Designing a minibinder against a bacterial PC4-like domain

The chemical problem at this site was to cover a largely hydrophobic patch, formed by a helix and its neighbouring strands and loop, while accommodating the polar and charged groups around it. The target was a transcriptional coactivator p15 (PC4) C-terminal domain-containing protein from Alphaproteobacteria, and the binder had 63 residues in three helices. All structures and outcomes here, including every effect on binding, were computed rather than measured.

Target sequence: MATNTKKSKKSKNQPVEKMRNGSIVATIWKNESEKGAFFSVTFARTYKDADGDYHDVNSFSGTQLLQLAKLANEADTRVRKLRQDERATDDDEDDQEEAA

Starting binder: SLYFALRIIAQILKNMSLKELKKALKDAKKDFKSVSKKDYETITMYSYIIRIIEIEIKIKASQ

Predicted structure:
């Protein structure tokens, strides 16, 4: 009898969508745990060098800050829809209020 | 939401130098002048971003 009780963190974090505005990328992650799924967003500014390699940078111009703000607002809206859709795929039976 | 966006921006601003903040303010004000006056959502967002840049500049200049 093989009882392999693997003690692991019980959540999985995977990228499900990317959104872009200029050189700024928002990545939406889905984290699955025993209590259900939740979504998060990360932001990065990247550029591609002459060799084709991508690099993340941590500085933002005033224009890029404005681009980031608009992208963040859009990403927040997209995350809200993904949360709503996730509830719908759980048997589509409840009229529960959504958690903020 | 606007709150979520502003929170992200504010965190980045705290890590910027005074010189970077002043240049960012100049660039942001220039871009703001080009926003359509009928684009109320964008006007509101940019106004708040400019304001929090100004606040951070004052904080850093006083340190």
């Amino acid at each position: 009898m093989a009882t392999n009780t693997k003690k692991s963190k019980k959540s999985k974090n995977q990228p499900v969508e990317k959104m872009r505005n200029g050189s700024i990328v928002a990545t939406i992650w889905k984290n699955e745990s025993e209590k259900g799924a939740f979504f998060s967003v990360t932001f990065a500014r990247t550029y591609k060098d002459a060799d084709g390699d991508y690099h993340d940078v941590n500085s933002f111009s005033g224009t890029q800050l404005l681009q980031l703000a608009k992208l963040a607002n859009e990403a927040d809206t997209r995350v809200r829809k993904l949360r709503q859709d996730e509830r719908a795929t759980d048997d589509d039976e409840d009229d529960q209020e959504e958690a903020a | 939401s606007l709150y979520f966006a502003l929170r992200i921006i504010a965190q980045i601003l705290k890590n910027m130098s005074l010189k970077e903040l002043k240049k960012a303010l100049k660039d942001a004000k220039k871009d703001f002048k080009s926003v359509s006056k009928k684009d109320y959502e964008t006007i509101t967002m940019y106004s708040y971003i400019i304001r929090i840049i100004e606040i951070e500049i004052k904080i850093k200049a006083s340190q």

Each step applied three binder substitutions to the running best, initially the starting binder, and was compared with it.

Step 1 made Ala5Lys, Ile12Leu and Asp27Glu. Ala5 had lain against target Ala69 and Asn73, Ile12 against target Phe60, and Asp27 against target Gly62. The variant scored far below the start and had no reliable binding geometry. Burying part of a lysine or reshaping the Phe60 contact may have been costly.

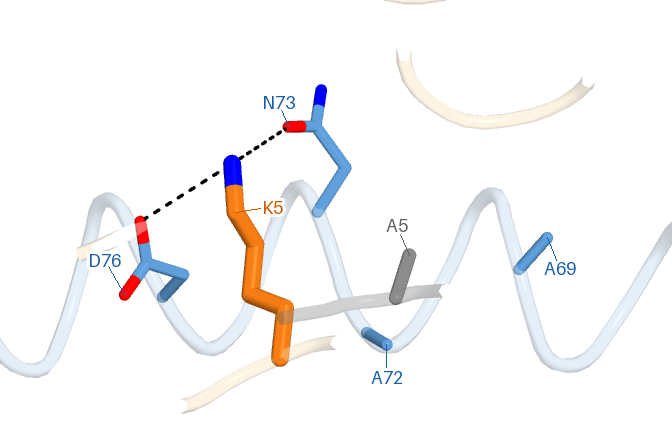
Ala5Lys near target Ala69 and Asn73, with the old side chain gray, the new one orange and target residues blue. The close-ups each come from a single predicted structure, whose polar contacts are dashed; the text follows the consensus of the predictions, so the two can differ.

Step 2 combined Leu2Val, Ile9Ala and Ile12Leu. Leu2 had grazed target Asn73, Ile9 had covered target Leu65, Leu68 and Ala69, and Ile12 had met target Phe60. This scored far below the running best, with its placement uncertain. Alanine at 9 probably left a hydrophobic gap, although leucine at 12 was again a suspect.

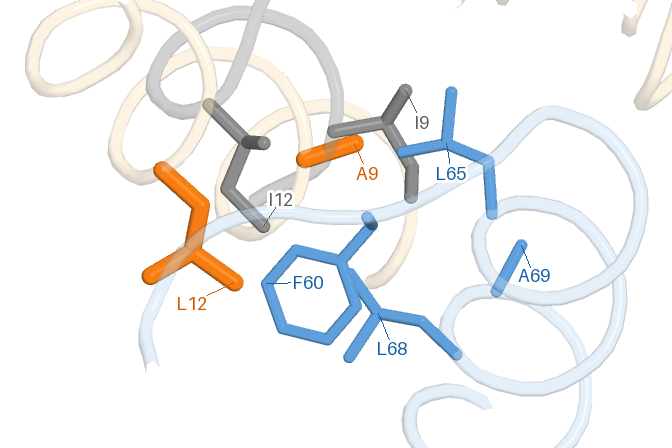
Ile12Leu and Ile9Ala beside target Phe60, Leu65, Leu68 and Ala69.

Step 3 tried Ile9Ala, Met16Ala and Ala24Leu. Ile9 and Met16 had shared target Leu65, while Ala24 had brushed target Ser61, Gly62 and Leu65. The design scored far below the start. No dependable complex emerged, perhaps because two side chains withdrew from Leu65 while a third crowded the adjacent loop.

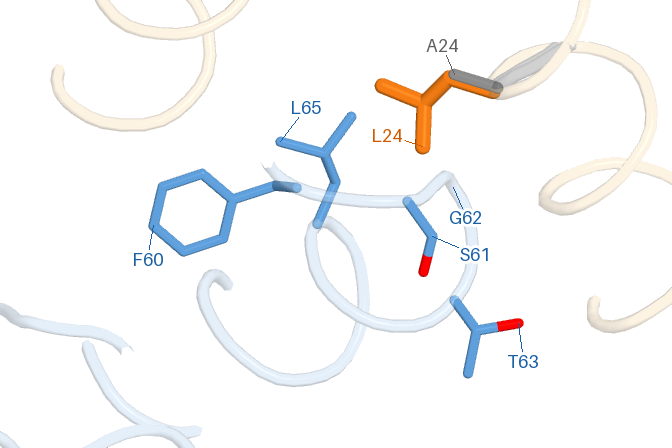
Ala24Leu, overlaid on the earlier pose, near target Ser61, Gly62 and Leu65.

Step 4 introduced Phe4Tyr, Ile8Val and Asp27Glu. Phe4 had contacted target Phe43, Ala72 and Asp76, Ile8 target Phe43 and Leu68, and Asp27 target Gly62. The variant scored above the start and became the running best. Tyr4 kept the same partners, Val8 added target Ala72, and Glu27 hydrogen-bonded to the backbone of target Gly62. Glutamate's longer reach and a snugger valine were plausible contributors, but neither was isolated.

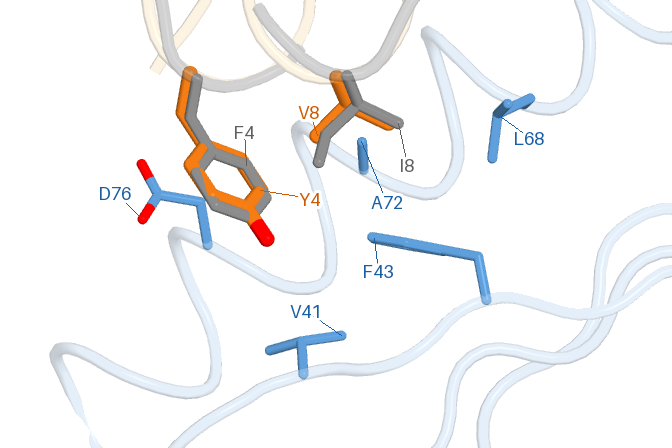
Phe4Tyr and Ile8Val among target Phe43, Leu68, Ala72 and Asp76.

Step 5 made Tyr4Phe, Ala5Tyr and Asp31Leu. Tyr4 had rested on target Phe43, Ala72 and Asp76, and Ala5 on target Ala69 and Asn73. Asp31 had hydrogen-bonded to target Thr63 and touched target Leu66. The result scored level with the running best, which stayed. Both new rings kept the old partners, while Leu31 only leaned on Thr63, and a backbone hydrogen bond from binder Leu2 to Asn73 disappeared. Position 5 evidently could hold a large residue, and the Thr63 hydrogen bond seemed dispensable.

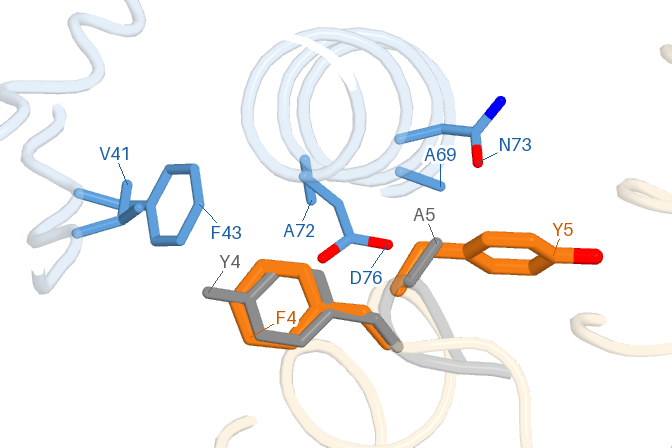
Tyr4Phe and Ala5Tyr facing target Phe43, Ala69, Ala72, Asn73 and Asp76.

Step 6 brought Ser1His, Ala5Gln and Ala28Tyr. Ser1 had hydrogen-bonded to target Asn73 and Asp76, Ala5 had met target Ala69 and Asn73, and Ala28 had touched target Leu66. This scored far below the running best and could not be placed with confidence. A ring at 28 may have lacked room, and serine's hydroxyl was gone too.

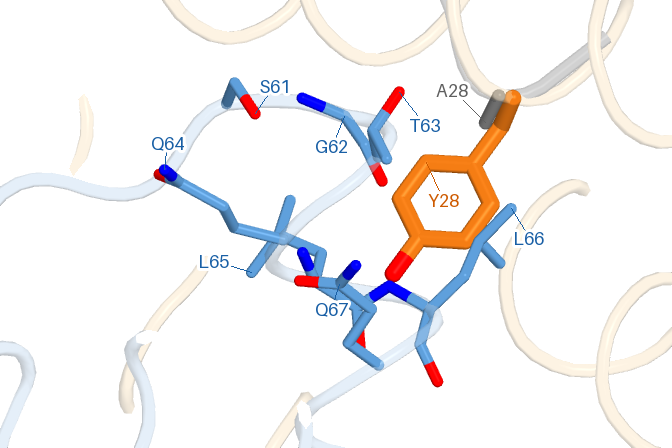
Ala28Tyr, overlaid on the earlier pose, near target Gly62, Thr63 and Leu66.

Step 7 combined Glu27Phe, Tyr46Gln and Ile49Trp. Glu27 had bonded to the target Gly62 backbone, Tyr46 had covered target Leu66 and Lys70, and Ile49 target Leu66 and Ala69. It scored far below the running best, leaving the binding mode unresolved. Phenylalanine could not supply the hydrogen bond, and the other two substitutions probably disturbed the fit around Leu66.

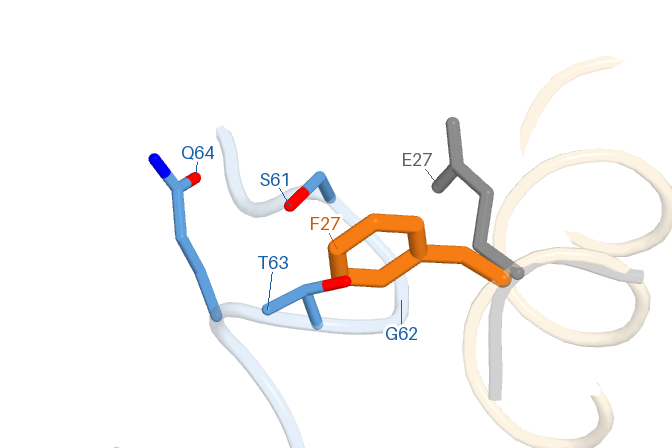
Glu27Phe, overlaid on the earlier pose, near target Ser61, Gly62 and Thr63.

Step 8 tried Tyr4Leu, Ala5Phe and Ile9Thr. The old residues had met target Phe43, Ala72 and Asp76, target Ala69 and Asn73, and target Leu65, Leu68 and Ala69, respectively. The variant scored far below the running best, with no trustworthy geometry. Since tyrosine had been tolerated at 5, losing the ring at 4 or burying a hydroxyl at 9 seemed likelier causes.

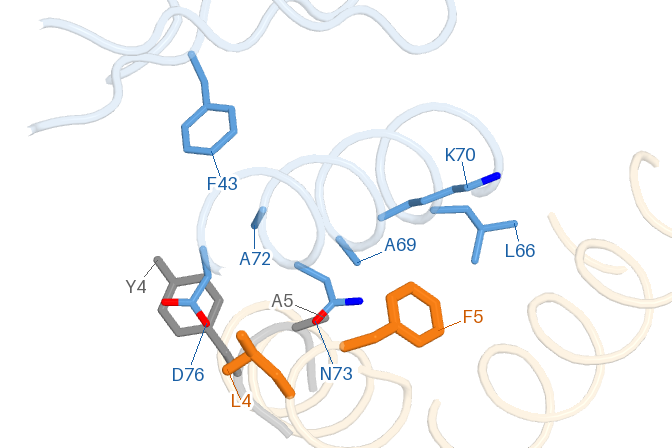
Ala5Phe and Tyr4Leu beside target Phe43, Ala69, Ala72 and Asn73.

Step 9 made Ile9Val, Ile12Ala and Asp31Gly. Ile9 had touched target Leu65, Leu68 and Ala69, Ile12 target Phe60, and Asp31 target Thr63 and Leu66. The design scored above the running best and replaced it. Val9 kept Leu68 and Ala69, Ala12 kept Phe60, and Gly31 left the interface. Binder Met16 traded target Leu65 for Ser59, Glu27 leaned toward target Ser61, and Ala28 reached target Gly62, while the backbone bond from Leu2 was lost. Smaller side chains may have let the binder settle differently against the loop, though no single substitution could be credited.

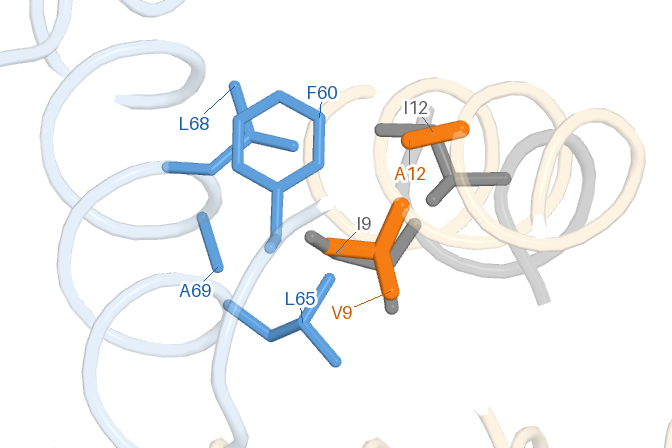
Ile9Val and Ile12Ala near target Phe60, Leu65, Leu68 and Ala69.

Step 10 introduced Leu2Val, Tyr3Ala and Met45Leu. Leu2 had skimmed target Asn73, Tyr3 had no lasting partner, and Met45 had spanned target Leu66, Ala69 and Lys70. The variant scored about even with the running best and was not kept. Leu45 retained Ala69 and Lys70, apparently enough hydrophobic cover, and the other two positions stayed peripheral.

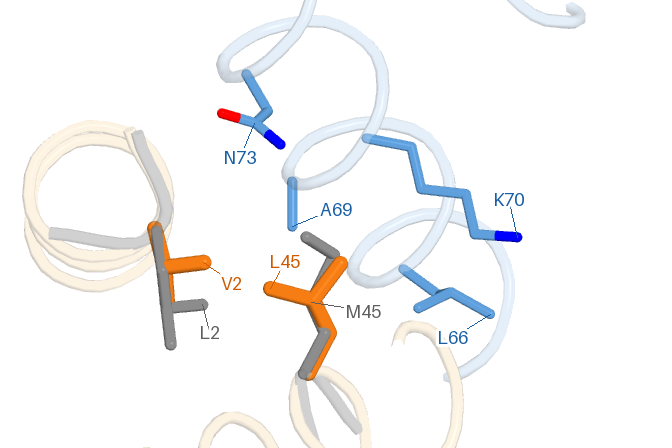
Met45Leu and Leu2Val along target Leu66, Ala69, Lys70 and Asn73.

Step 11 combined Gln11Arg, Ala28Asn and Tyr40Arg. Only Ala28 had held a steady contact, with target Gly62. This scored alongside the running best without displacing it. Neither arginine found a partner, but Asn28 hydrogen-bonded to the Gly62 backbone. Lost binder contacts with target Ser59, Ser61 and Leu68 may have offset that bond.

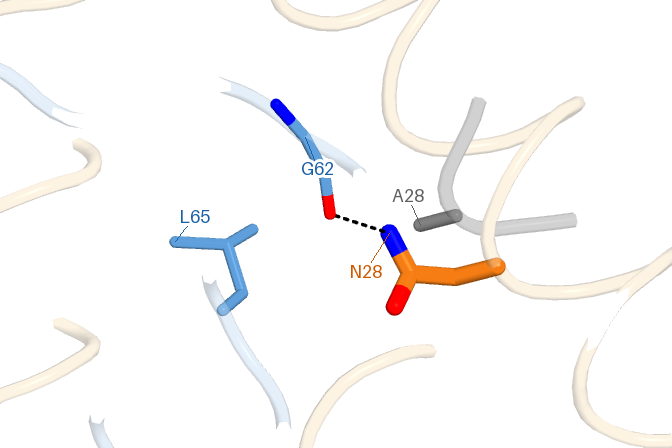
Ala28Asn beside target Gly62 and Leu65.

Step 12 tried Ser1Ala, Ala12Val and Met45Ser. Ser1 had bonded to target Asn73 and Asp76, Ala12 had met target Phe60, and Met45 had covered target Leu66, Ala69 and Lys70. The design scored below the running best. Ala1 kept only a backbone bond to Asp76, and Ser45 merely grazed Leu66. Those losses probably outweighed the contact that Val12 added with target Leu68.

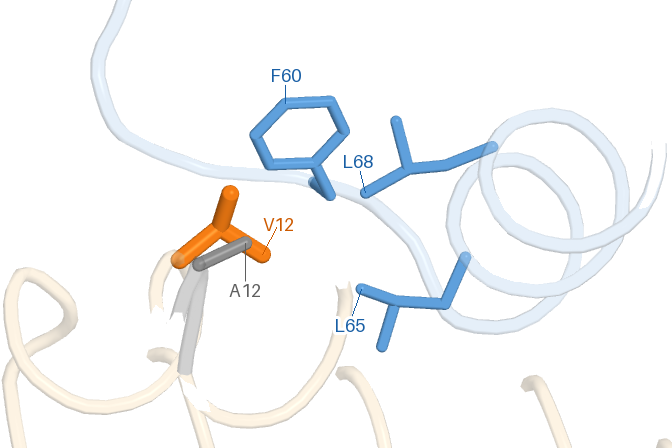
Ala12Val near target Phe60, Leu65 and Leu68.

Step 13 made Tyr3Ala, Val9Ile and Ile43Arg. Val9 had touched target Leu68 and Ala69, whereas binder Tyr3 and Ile43 had no regular partners. It scored on a par with the running best, which was retained. Ile9 regained target Leu65 and the others remained off the interface, suggesting that either branched hydrophobic residue suited position 9.

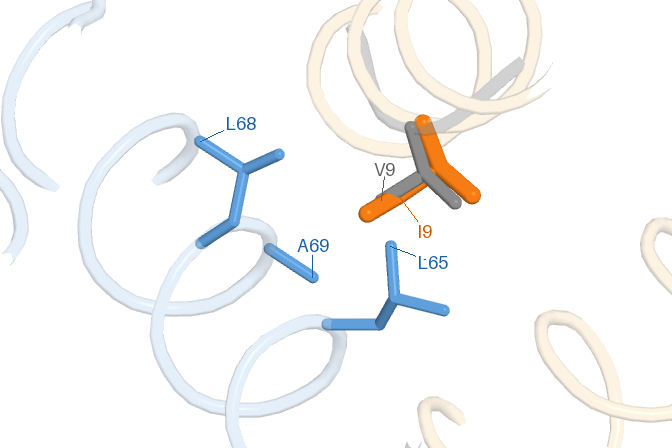
Val9Ile against target Leu65, Leu68 and Ala69.

Step 14 brought Tyr3Asn, Ala5Pro and Ala28Trp. Tyr3 had been clear of the target, Ala5 against target Ala69 and Asn73, and Ala28 against target Gly62. The variant scored far below the running best and had no convincing placement. Proline may have distorted the first helix, and tryptophan probably exceeded the space that had admitted asparagine.

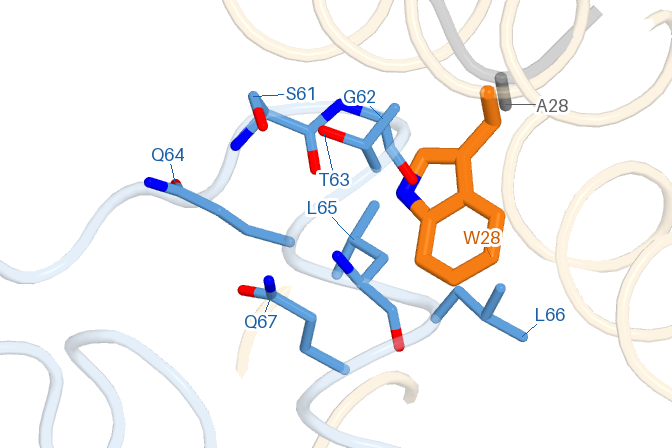
Ala28Trp, overlaid on the earlier pose, near target Gly62, Thr63 and Leu66.

Step 15 combined Tyr3Phe, Leu13Phe and Ala24Ser. Tyr3 had no stable contact, Leu13 had rested on target Leu65, and Ala24 had lightly touched target Phe60, Ser61, Gly62 and Leu65. This scored far below the running best, with an uncertain complex. A rigid ring at 13 or a hydroxyl at 24 may have fitted poorly around Leu65.

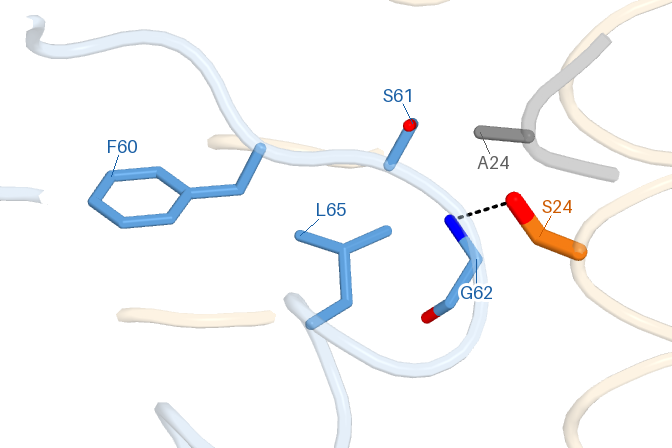
Ala24Ser near target Phe60, Ser61, Gly62 and Leu65.

Step 16 tried Tyr4Phe, Ala28Asn and Met45Leu. Tyr4 had met target Phe43, Ala72 and Asp76, Ala28 target Gly62, and Met45 target Leu66, Ala69 and Lys70. The design scored about the same as the running best, which stood. Phe4 and Leu45 kept those partners, and Asn28 bonded to the Gly62 backbone while a few contacts elsewhere lapsed. The ring at 4 seemed to matter more than its hydroxyl.

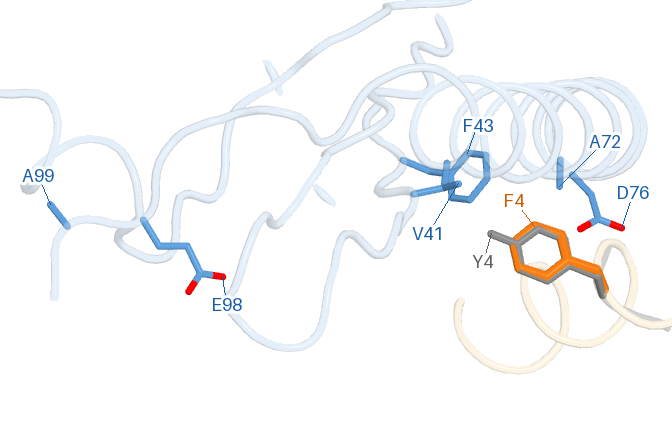
Tyr4Phe beside target Phe43, Ala72 and Asp76.

Step 17 made Tyr3Ala, Ala28Asn and Met45Leu. Tyr3 had lacked a partner, Ala28 had touched target Gly62, and Met45 target Leu66, Ala69 and Lys70. The variant scored level with the running best and was set aside. Leu45 preserved all three contacts, and Asn28 again made its hydrogen bond while contacts with target Ser59, Ser61 and Leu68 went, apparently an even trade.

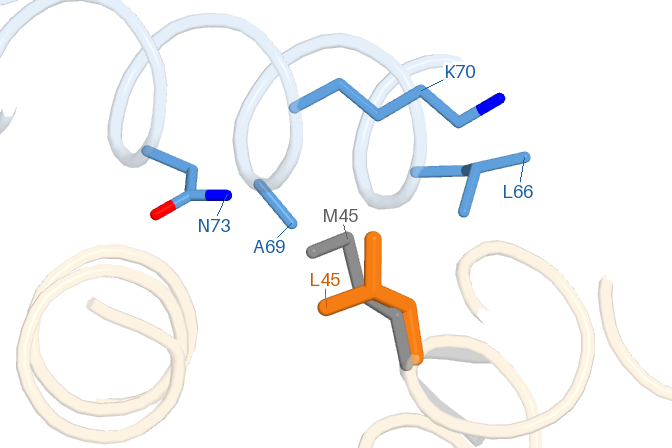
Met45Leu against target Leu66, Ala69 and Lys70.

Step 18 introduced Leu13Tyr, Asn15Asp and Thr42Gln. Leu13 had touched target Leu65, and Asn15 had brushed target Asn58. Thr42 had contacted target Leu66 and hydrogen-bonded to target Lys70. The result scored far below the running best. Tyr13 still met Leu65, Asp15 had no partner, and Gln42 touched Lys70 without bonding to it or reaching Leu66. Binder contacts with target Ser59, Phe60 and Ser61 also vanished despite gains along the helix, so the tyrosine may have pushed the loop away.

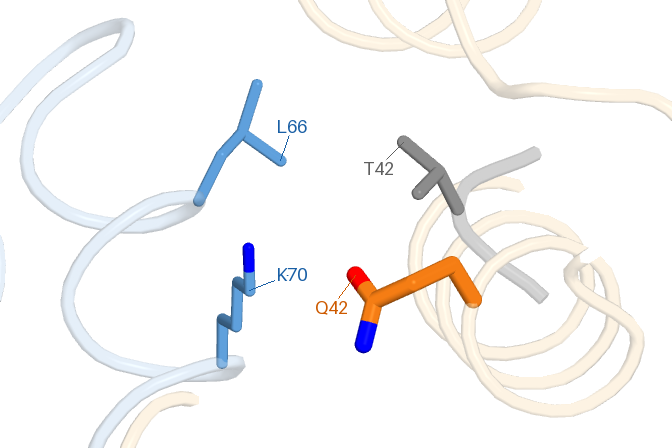
Thr42Gln beside target Leu66 and Lys70.

Step 19 combined Val9Tyr, Met16Ile and Met45Lys. Val9 had met target Leu68 and Ala69, Met16 target Ser59 and Phe60, and Met45 target Leu66, Ala69 and Lys70. It scored far below the running best, with no reliable arrangement. Tyrosine probably overfilled position 9, and Lys45 would have brought like charge close to Lys70.

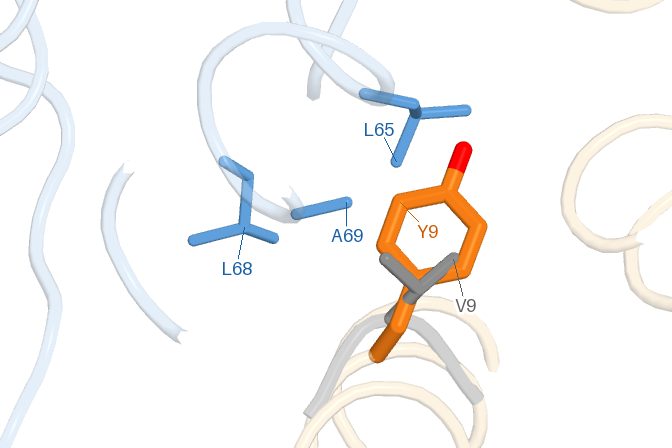
Val9Tyr, overlaid on the earlier pose, near target Leu65, Leu68 and Ala69.

The best design overall came from step 9 and carried Phe4Tyr, Ile8Val, Ile9Val, Ile12Ala, Asp27Glu and Asp31Gly. It scored far above the start, and its confidently predicted interface also included a salt bridge from binder Arg7 to target Glu98.

Final binder: SLYYALRVVAQALKNMSLKELKKALKEAKKGFKSVSKKDYETITMYSYIIRIIEIEIKIKASQ

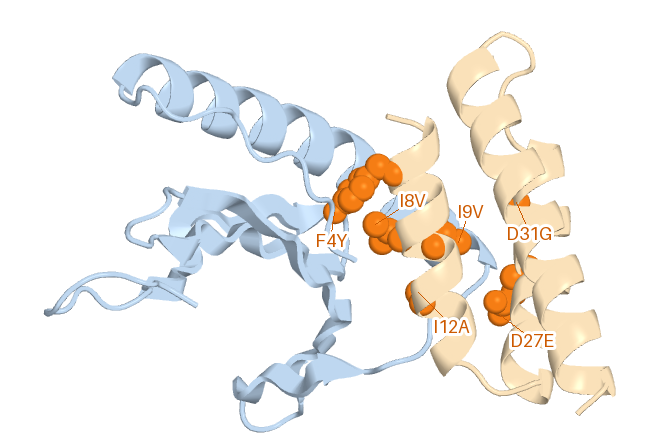
The final complex, with the target pale blue, the binder pale orange and side chains differing from the start as orange spheres.

The predictions favored compact hydrophobic cover of the target's helix and neighbouring phenylalanines. On the binder, that meant an aromatic ring at 4 and valine at 8 over target Phe43 and Ala72, valine or isoleucine at 9, alanine at 12 against target Phe60, and leucine at 13 against target Leu65. Methionine or leucine at 45, with Tyr46 and Ile49, covered target Leu66 and its surroundings. Around the rim, the favored design had hydrogen bonds from Ser1 to target Asn73 and Asp76, from Glu27 to the target Gly62 backbone, and from Thr42 to target Lys70. Binder positions 3, 11, 40 and 43 tolerated change.

The predictions argued against rings at binder positions 9, 13 and 28, alanine or threonine at 9, leucine at 12, polar residues at 45, and replacing Met16 or Ala24. Each warning rested on substitutions made in groups, so the individual causes remained inferences.